# Editing an antibody against a DUF982 protein

A tryptophan on one of the target's helices lies among several antibody side chains, with an arginine one turn away and a proline-bearing loop nearby. This site belongs to a DUF982 domain-containing protein from Rhizobiaceae, and the binder is an antibody Fv. Every structure and binding outcome here is predicted by computation, not measured.

Target: MLVNRWEKPLILERDGLRVTITSTEEGVNWLAHEPGQANQAWQHAWQTCRAVHEGRLPAEEARSAVLLAAANRRH

Starting design: VH: EVQLVQSGAEVKKPGESLKISCKGSGYTFTGYWIAWVRQMPGKGLEWMGMIIPDFNMAYYSPSFQGQVTISADKSITTAYLQWSSLKASDTAMYYCARTMEDLKRTLAYWGQGTLVTVSS VL: DIVMTQTPLSSPVTLGQPASISCRSSQSVDYGEDLIYLSWLQQRPGQPPRLLIYKASNRFSGVPDRFSGSGAGTDFTLKISRVEAEDVGVYYCMQVLKLPLTFGGGTKVEIK

Folding the sequences together gives this model.
């Protein structure tokens, strides 16, 4: 299975720890651990990552969607 | 119409391997997560882990990490739970469960269970 | 891990009377604004579990309206307004906020 790498990594936070994400697959792992799954931004990121994984969208679309989901996390 | 049909009961000896299955039908298999839940005789429910078939990614409870393998085959819409070497303490009922569409961790549909008996 | 504690362990109930089951989590499973990651399951004797309630208070499809859920934060309650013979079984709360997902210890509902 090909890794859908991003040109620029994301640096996100979980439980006060820095998490560096460099690919769509690493983004999926981050999303799977996030509690905000009913959130619209989370759902969009999930579907975008799926589309990238299936070869229907460029990897950078998933990066943007994961970033948006992280920015829309609840407190 | 959503159905999860599990493989039949198993009687095994310690040290033997085992792979049990959970076949989903009546829905788009890759759109949902599948969990495995253990129920030891006379005991409560324990979440063992889950598989995300879209990405072939499995996540485990710490209590089961390294003890079992969770996998899926999208082509036949089936999830699996596997042991490389069974112990008598693995005697239990094992359920698979599918998540809701909008709540990917809420276990909405359940298989009938697979009884695994491990004894000498 | 989020520990889920249920009370009582056993609830013998006269047919047609109410039953009330409590569940407490070791940390909040209430994410706010209708995002409460608490479910209730029913397991009848000899059957697999079935989903009753999700998001603390939403009845799943096909669940009779005599079942209701309530609560917030760390404290949750499942109520059966009038217990019927088919309601005998074990009831579990389950949190779905954080991995690993965790269940309460179960509450056995019996007809006395």
């Amino acid at each position: 299975m090909l890794v859908n790498r991003w040109e620029k990594p994301l640096i996100l936070e979980r439980d006060g720890l820095r998490v560096t994400i460099t690919s769509t697959e690493e983004g999926v792992n981050w999303l799977a651990h996030e509690p905000g799954q009913a959130n619209q931004a989370w759902q969009h990121a999930w579907q975008t990552c799926r589309a990238v994984h299936e070869g229907r969208l460029p990897a950078e679309e998933a990066r943007s969607a994961v970033l948006l989901a992280a920015a829309n996390r609840r407190h | 119409e959503v159905q999860l049909v599990q493989s039949g009961a198993e009687v095994k000896k310690p040290g033997e391997s085992l792979k049990i299955s959970c076949k989903g039908s009546g829905y788009t298999f890759t759109g949902y997560w599948i969990a495995w839940v253990r129920q030891m005789p006379g005991k409560g429910l324990e979440w063992m882990g889950m598989i995300i078939p879209d990405f072939n990614m499995a996540y485990y409870s710490p209590s089961f990490q390294g003890q079992v393998t969770i996998s899926a085959d999208k082509s036949i819409t089936t999830a699996y739970l596997q042991w490389s070497s069974l112990k008598a303490s693995d005697t239990a009922m094992y359920y698979c469960a599918r998540t809701m569409e909008d709540l990917k961790r809420t276990l909405a549909y359940w298989g009938q269970g697979t009884l695994v008996t491990v004894s000498s | 891990d989020i520990v889920m504690t249920q009370t009582p362990l056993s609830s013998p109930v006269t047919l047609g009377q109410p039953a009330s089951i409590s569940c407490r989590s070791s940390q909040s499973v209430d994410y706010g604004e209708d995002l409460i990651y608490l479910s209730w399951l029913q397991q009848r004797p000899g059957q697999p579990p079935r989903l009753l309630i999700y998001k603390a208070s939403n009845r799943f499809s096909g669940v009779p309206d005599r079942f209701s859920g309530s609560g917030a934060g760390t404290d949750f309650t499942l109520k059966i307004s009038r217990v019927e013979a088919e309601d005998v079984g074990v009831y579990y709360c389950m949190q779905v906020l954080k991995l690993p997902l965790t269940f309460g210890g179960g509450t056995k509902v019996e007809i006395k």

Antibody residues are labelled heavy or light and numbered sequentially along each chain. Each mutant is made from the running best, initially the starting design, and compared with it.

## 1. Heavy W33T

True or false: heavy W33T weakens binding to the target.

Prediction: True, binding weakens, and the edit is dropped.

In CDR-H1, heavy W33 rests against target A32, W42 and W46. The mutant cannot be placed reliably, but threonine is probably too small to cover this largely aromatic patch.

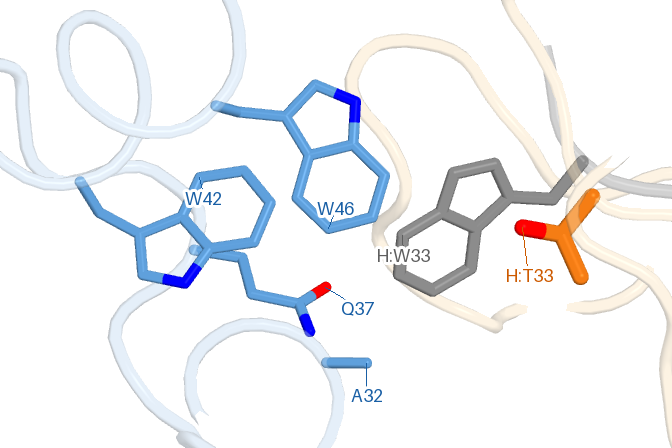
Heavy W33T near target A32, W42 and W46, with the old side chain gray, the new one orange and target residues blue. Only one of the repeated predictions is pictured each time, with dashes for its possible hydrogen bonds; the text follows the consensus of the predictions, so the two can differ.

## 2. Heavy T30N

What is the impact of heavy T30N on binding strength?

Prediction: Binding strength decreases, so threonine stays.

Heavy T30, in CDR-H1, hydrogen-bonds to target R50. Asparagine can also form hydrogen bonds, and without a dependable model of this mutant, the contacts leave the decline unexplained.

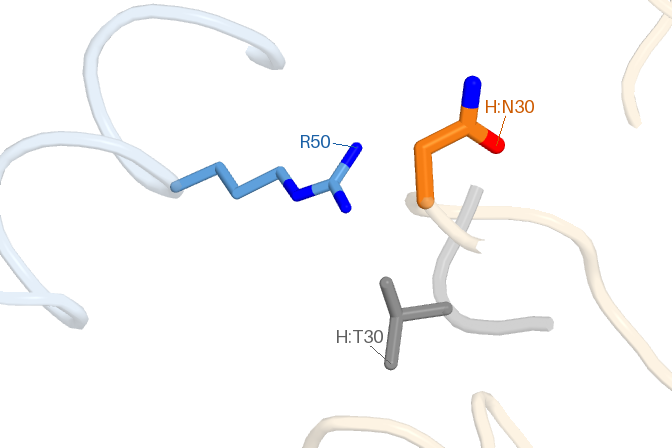
Heavy T30N, laid onto the earlier design's pose, beside target R50.

## 3. Heavy D54Y

Could you say whether heavy D54Y is a favourable change for binding?

Prediction: No, it is unfavourable, and aspartate is retained.

Heavy D54, in CDR-H2, forms a salt bridge with target R50 while lying near the like charge of target E54. Tyrosine removes the charge and adds a large ring. That bulk may be hard to accommodate, although the mutant's placement is uncertain.

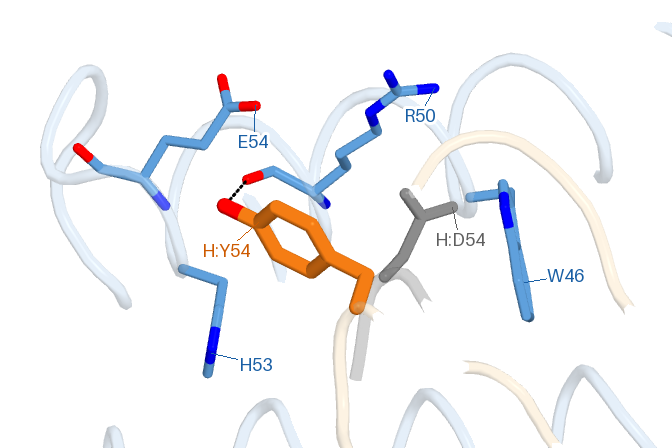
Heavy D54Y with target W46, R50, H53 and E54.

## 4. Heavy R105M

What happens to binding when the antibody carries heavy R105M?

Prediction: Binding probably deteriorates, and the edit is set aside.

From CDR-H3, heavy R105 hydrogen-bonds to the backbone of target A32, H33 and E34 and leans on target Q37. No trustworthy arrangement emerges for the mutant. Methionine's side chain cannot donate those bonds, which is a likely cause.

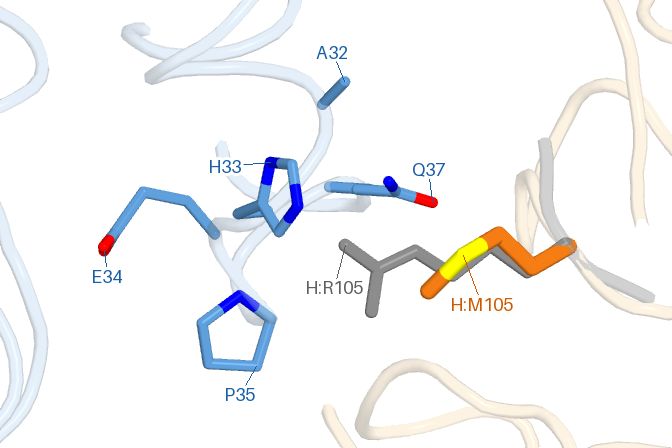
Heavy R105M, laid onto the earlier design's pose, with target A32, H33, E34 and Q37.

## 5. Heavy T30E

Is the heavy T30E mutant a stronger or weaker binder than the running best?

Prediction: Neither, it is about on par, and the starting design stays.

The hydrogen bond from heavy T30 to target R50 gives way to a glancing contact. Despite its opposite charge, glutamate forms no salt bridge with the arginine. The level result suggests that the original bond is dispensable.

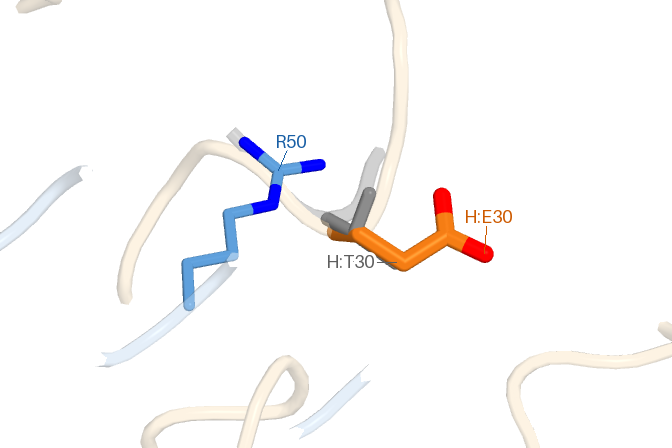
Heavy T30E beside target R50.

## 6. Light L97Y

True or false: light L97Y weakens binding to the target.

Prediction: False, binding strengthens, and this mutant becomes the running best.

Both side chains at this CDR-L3 position sit against target P35. Aromatic faces often pair well with proline rings, so tyrosine may offer a better fit. Elsewhere, heavy K104 gains a backbone hydrogen bond to target Q37, and heavy M57 loses touch with target E25.

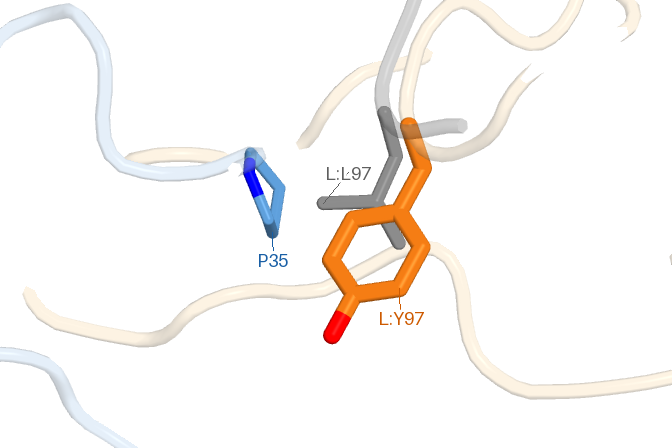
Light L97Y beside target P35.

## 7. Heavy Y59R

How does heavy Y59R affect binding strength?

Prediction: Binding strength decreases sharply, so tyrosine stays.

Heavy Y59, in CDR-H2, hydrogen-bonds to target N29 and lies across target N29, A32 and H33. The mutant has no reliable bound structure. A flexible, charged arginine probably cannot replace a flat ring that covers the helix and presents a hydroxyl group.

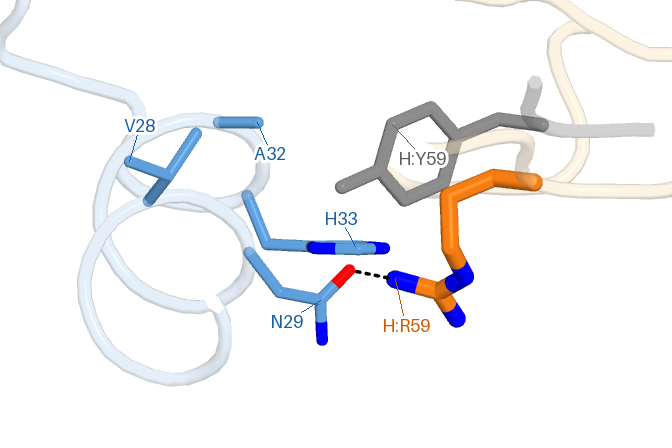
Heavy Y59R with target V28, N29, A32 and H33.

## 8. Light E33Q

Would light E33Q be a favourable change for binding?

Prediction: It is neutral, neither favourable nor harmful, and is not carried forward.

Light E33, in CDR-L1, touches target R74 and forms a salt bridge with it. Glutamine instead hydrogen-bonds to target N39 and contacts target H75, while light Y31 picks up target R73. These new contacts may offset the lost charge pair.

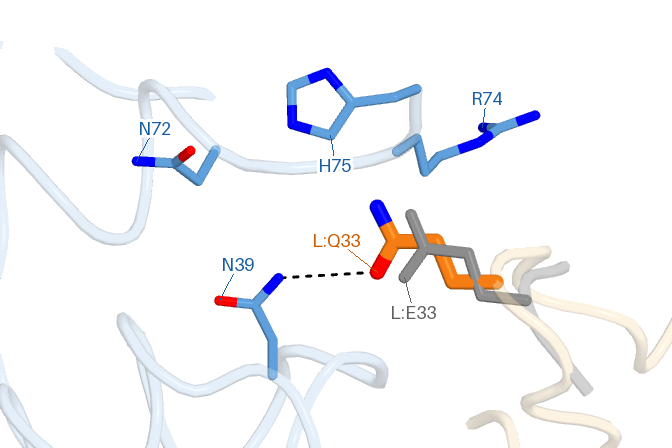
Light E33Q with target N39, R74 and H75.

## 9. Light L35D

What becomes of binding when the antibody carries light L35D?

Prediction: Binding probably improves greatly, and the edit joins light L97Y in the running best.

At this CDR-L1 position, leucine's contact with target A38 is replaced by a salt bridge from aspartate to target R74. A small acid plausibly suits the arginine's neighbourhood better than a hydrophobic group.

Other shifts may contribute. Heavy D54 and D102 gain backbone hydrogen bonds to target H53 and Q43, respectively, though heavy D54 also nears the like charge of target E54. Heavy T30 loses its bond to target R50, and heavy R105 its bond to target H33.

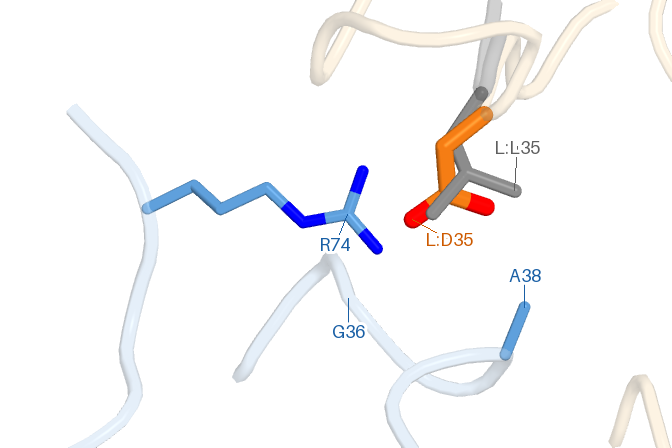
Light L35D with target G36, A38 and R74.

## 10. Light Y97W

Does the light Y97W mutant bind more strongly or more weakly than the running best?

Prediction: More weakly, so tyrosine is kept.

Tryptophan preserves the contact with target P35 and adds target G36. However, heavy R105 and light Y31 lose hydrogen bonds to the backbone of target P35 and R74, respectively, and heavy K104 stops resting on target Q37. The larger ring may unsettle its neighbours' fit.

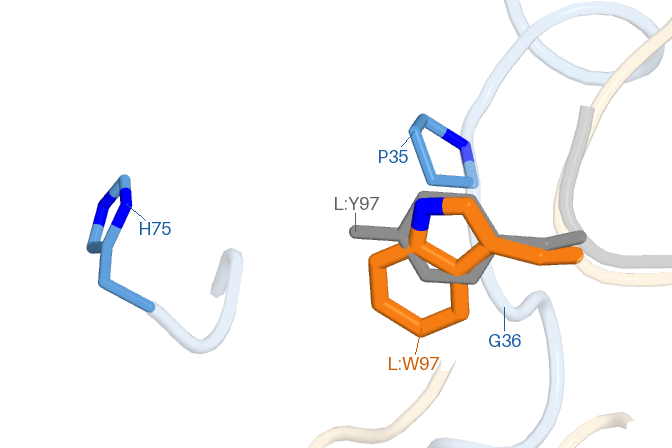
Light Y97W with target P35, G36 and H75.

## 11. Light D35Y

True or false: light D35Y weakens binding to the target.

Prediction: True, binding becomes much weaker, and aspartate stays.

Tyrosine gives up the salt bridge to target R74 and settles against target A38, as leucine did. Among other shifts, heavy T30 regains its bond to target R50, and heavy R105 trades target P35 for H33. Both larger, uncharged residues fare far worse than aspartate, suggesting a preference for small size, negative charge or both.

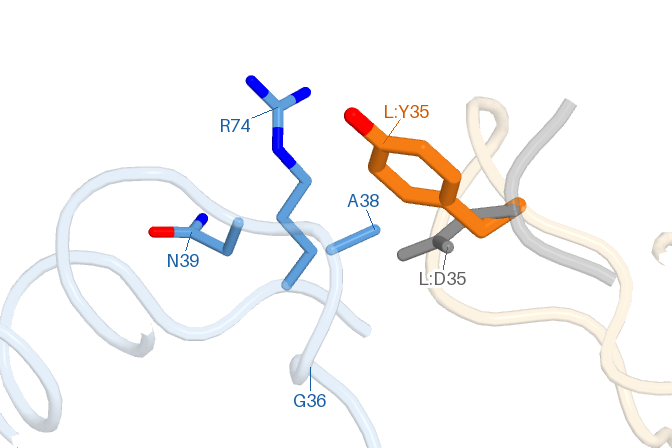
Light D35Y with target A38, N39 and R74.

## 12. Heavy D54Y

What is the impact of heavy D54Y on binding strength, now that light Y97 and D35 are present?

Prediction: Binding strength decreases steeply, and the edit is again dropped.

Tyrosine loses aspartate's salt bridge to target R50, but contacts target R50, H53 and E54 and hydrogen-bonds to target E54 and the R50 backbone. Meanwhile, heavy R105 and light Y37 both lose bonds to the backbone of target P35. Fitting the ring here may pull the antibody out of register with that loop.

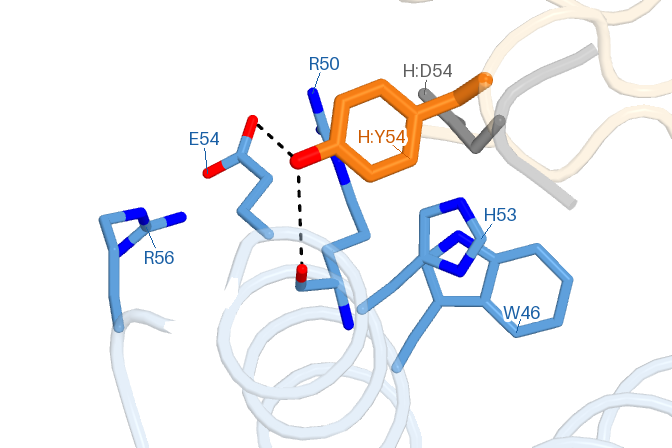
Heavy D54Y with target R50, H53, E54 and R56.

## 13. Heavy R105Q

Could you say whether heavy R105Q favours binding?

Prediction: No, it is unfavourable, and arginine remains.

In the running best, heavy R105 bonds to the backbone of target A32, E34 and P35. Glutamine keeps target A32 and still engages Q37, but misses E34 and P35. Light Y37 also lets go of target P35. Together with the methionine result, this suggests that the loop needs arginine's reach and its spread of hydrogen-bond donors.

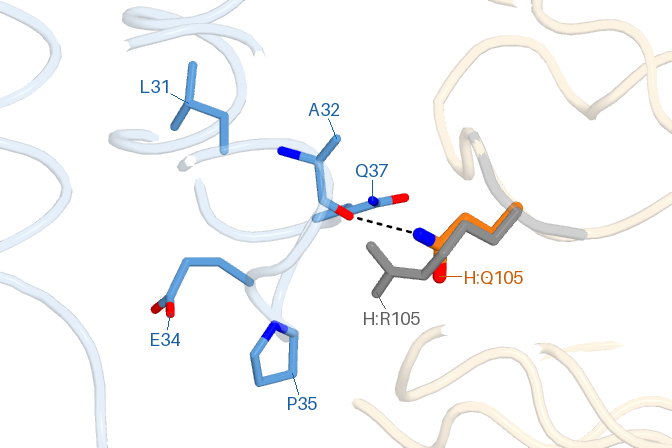
Heavy R105Q with target A32, E34, P35 and Q37.

## 14. Heavy D54G

What happens to binding when the antibody carries heavy D54G?

Prediction: Binding probably stays level, and the running best is unchanged.

Glycine keeps the backbone hydrogen bond to target H53, while shedding both the salt bridge to target R50 and the repulsion from target E54. Those effects may cancel. Light D35 also loses its bridge to target R74. Since glycine is tolerated, tyrosine's trouble here more likely comes from bulk than from lost charge.

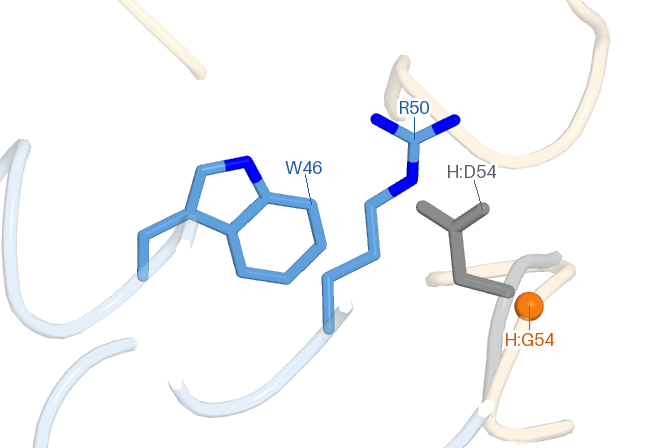
Heavy D54G with target W46 and R50.

## 15. Heavy G31D

Is the heavy G31D mutant a stronger or weaker binder than the running best?

Prediction: Stronger, and the edit is carried forward.

Heavy G31, in CDR-H1, only grazes target R50. Aspartate forms a salt bridge with it, alongside the one from heavy D54, which probably accounts for the gain. Heavy D54 also comes against target E54. Light D35 loses its bridge to target R74, so that pairing alone may not explain why aspartate suits light position 35.

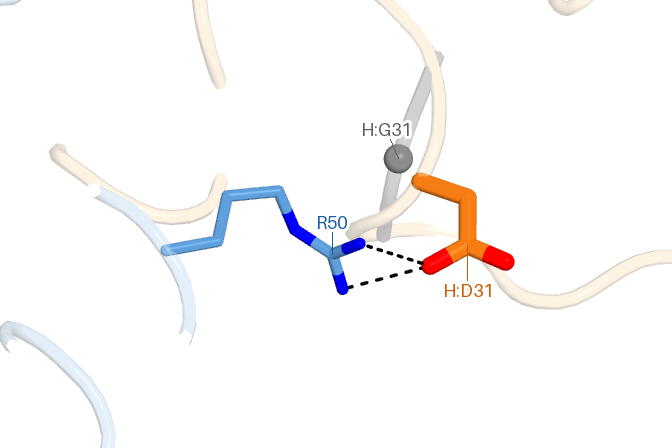
Heavy G31D beside target R50.

## The best design and what the target wants

The overall best carries heavy G31D, light L35D and light L97Y, and is predicted to bind far better than the start.

Final design: VH: EVQLVQSGAEVKKPGESLKISCKGSGYTFTDYWIAWVRQMPGKGLEWMGMIIPDFNMAYYSPSFQGQVTISADKSITTAYLQWSSLKASDTAMYYCARTMEDLKRTLAYWGQGTLVTVSS VL: DIVMTQTPLSSPVTLGQPASISCRSSQSVDYGEDDIYLSWLQQRPGQPPRLLIYKASNRFSGVPDRFSGSGAGTDFTLKISRVEAEDVGVYYCMQVYKLPLTFGGGTKVEIK

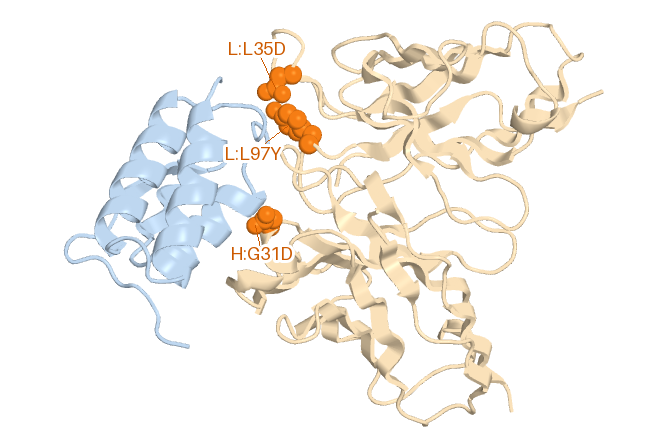
The whole final complex, with the target pale blue, the binder pale orange and the side chains that differ from the start as orange spheres.

On the target's helices, the predictions favour aromatic cover: heavy W33 over target A32, W42 and W46, and heavy Y59 along target N29, A32 and H33. Heavy I52, F55 and K104 also surround target W46, though no mutant tests them. Beside target R50, they favour aspartate at heavy 31 and a small residue, aspartate or glycine, at heavy 54.

Around target P35, the predictions favour arginine at heavy 105 to bond with the backbone and tyrosine at light 97 to meet the proline. Aspartate is strongly preferred at light 35, near target R74, although its salt bridge comes and goes and is absent from the final model.

The computed outcomes argue against tyrosine at heavy 54 or light 35, tryptophan at light 97, asparagine at heavy 30, and giving up heavy W33, Y59 or R105. Above all, they favour side chains that fit while preserving the hydrogen bonds to the target's P35 loop, even where a larger ring would add contacts of its own.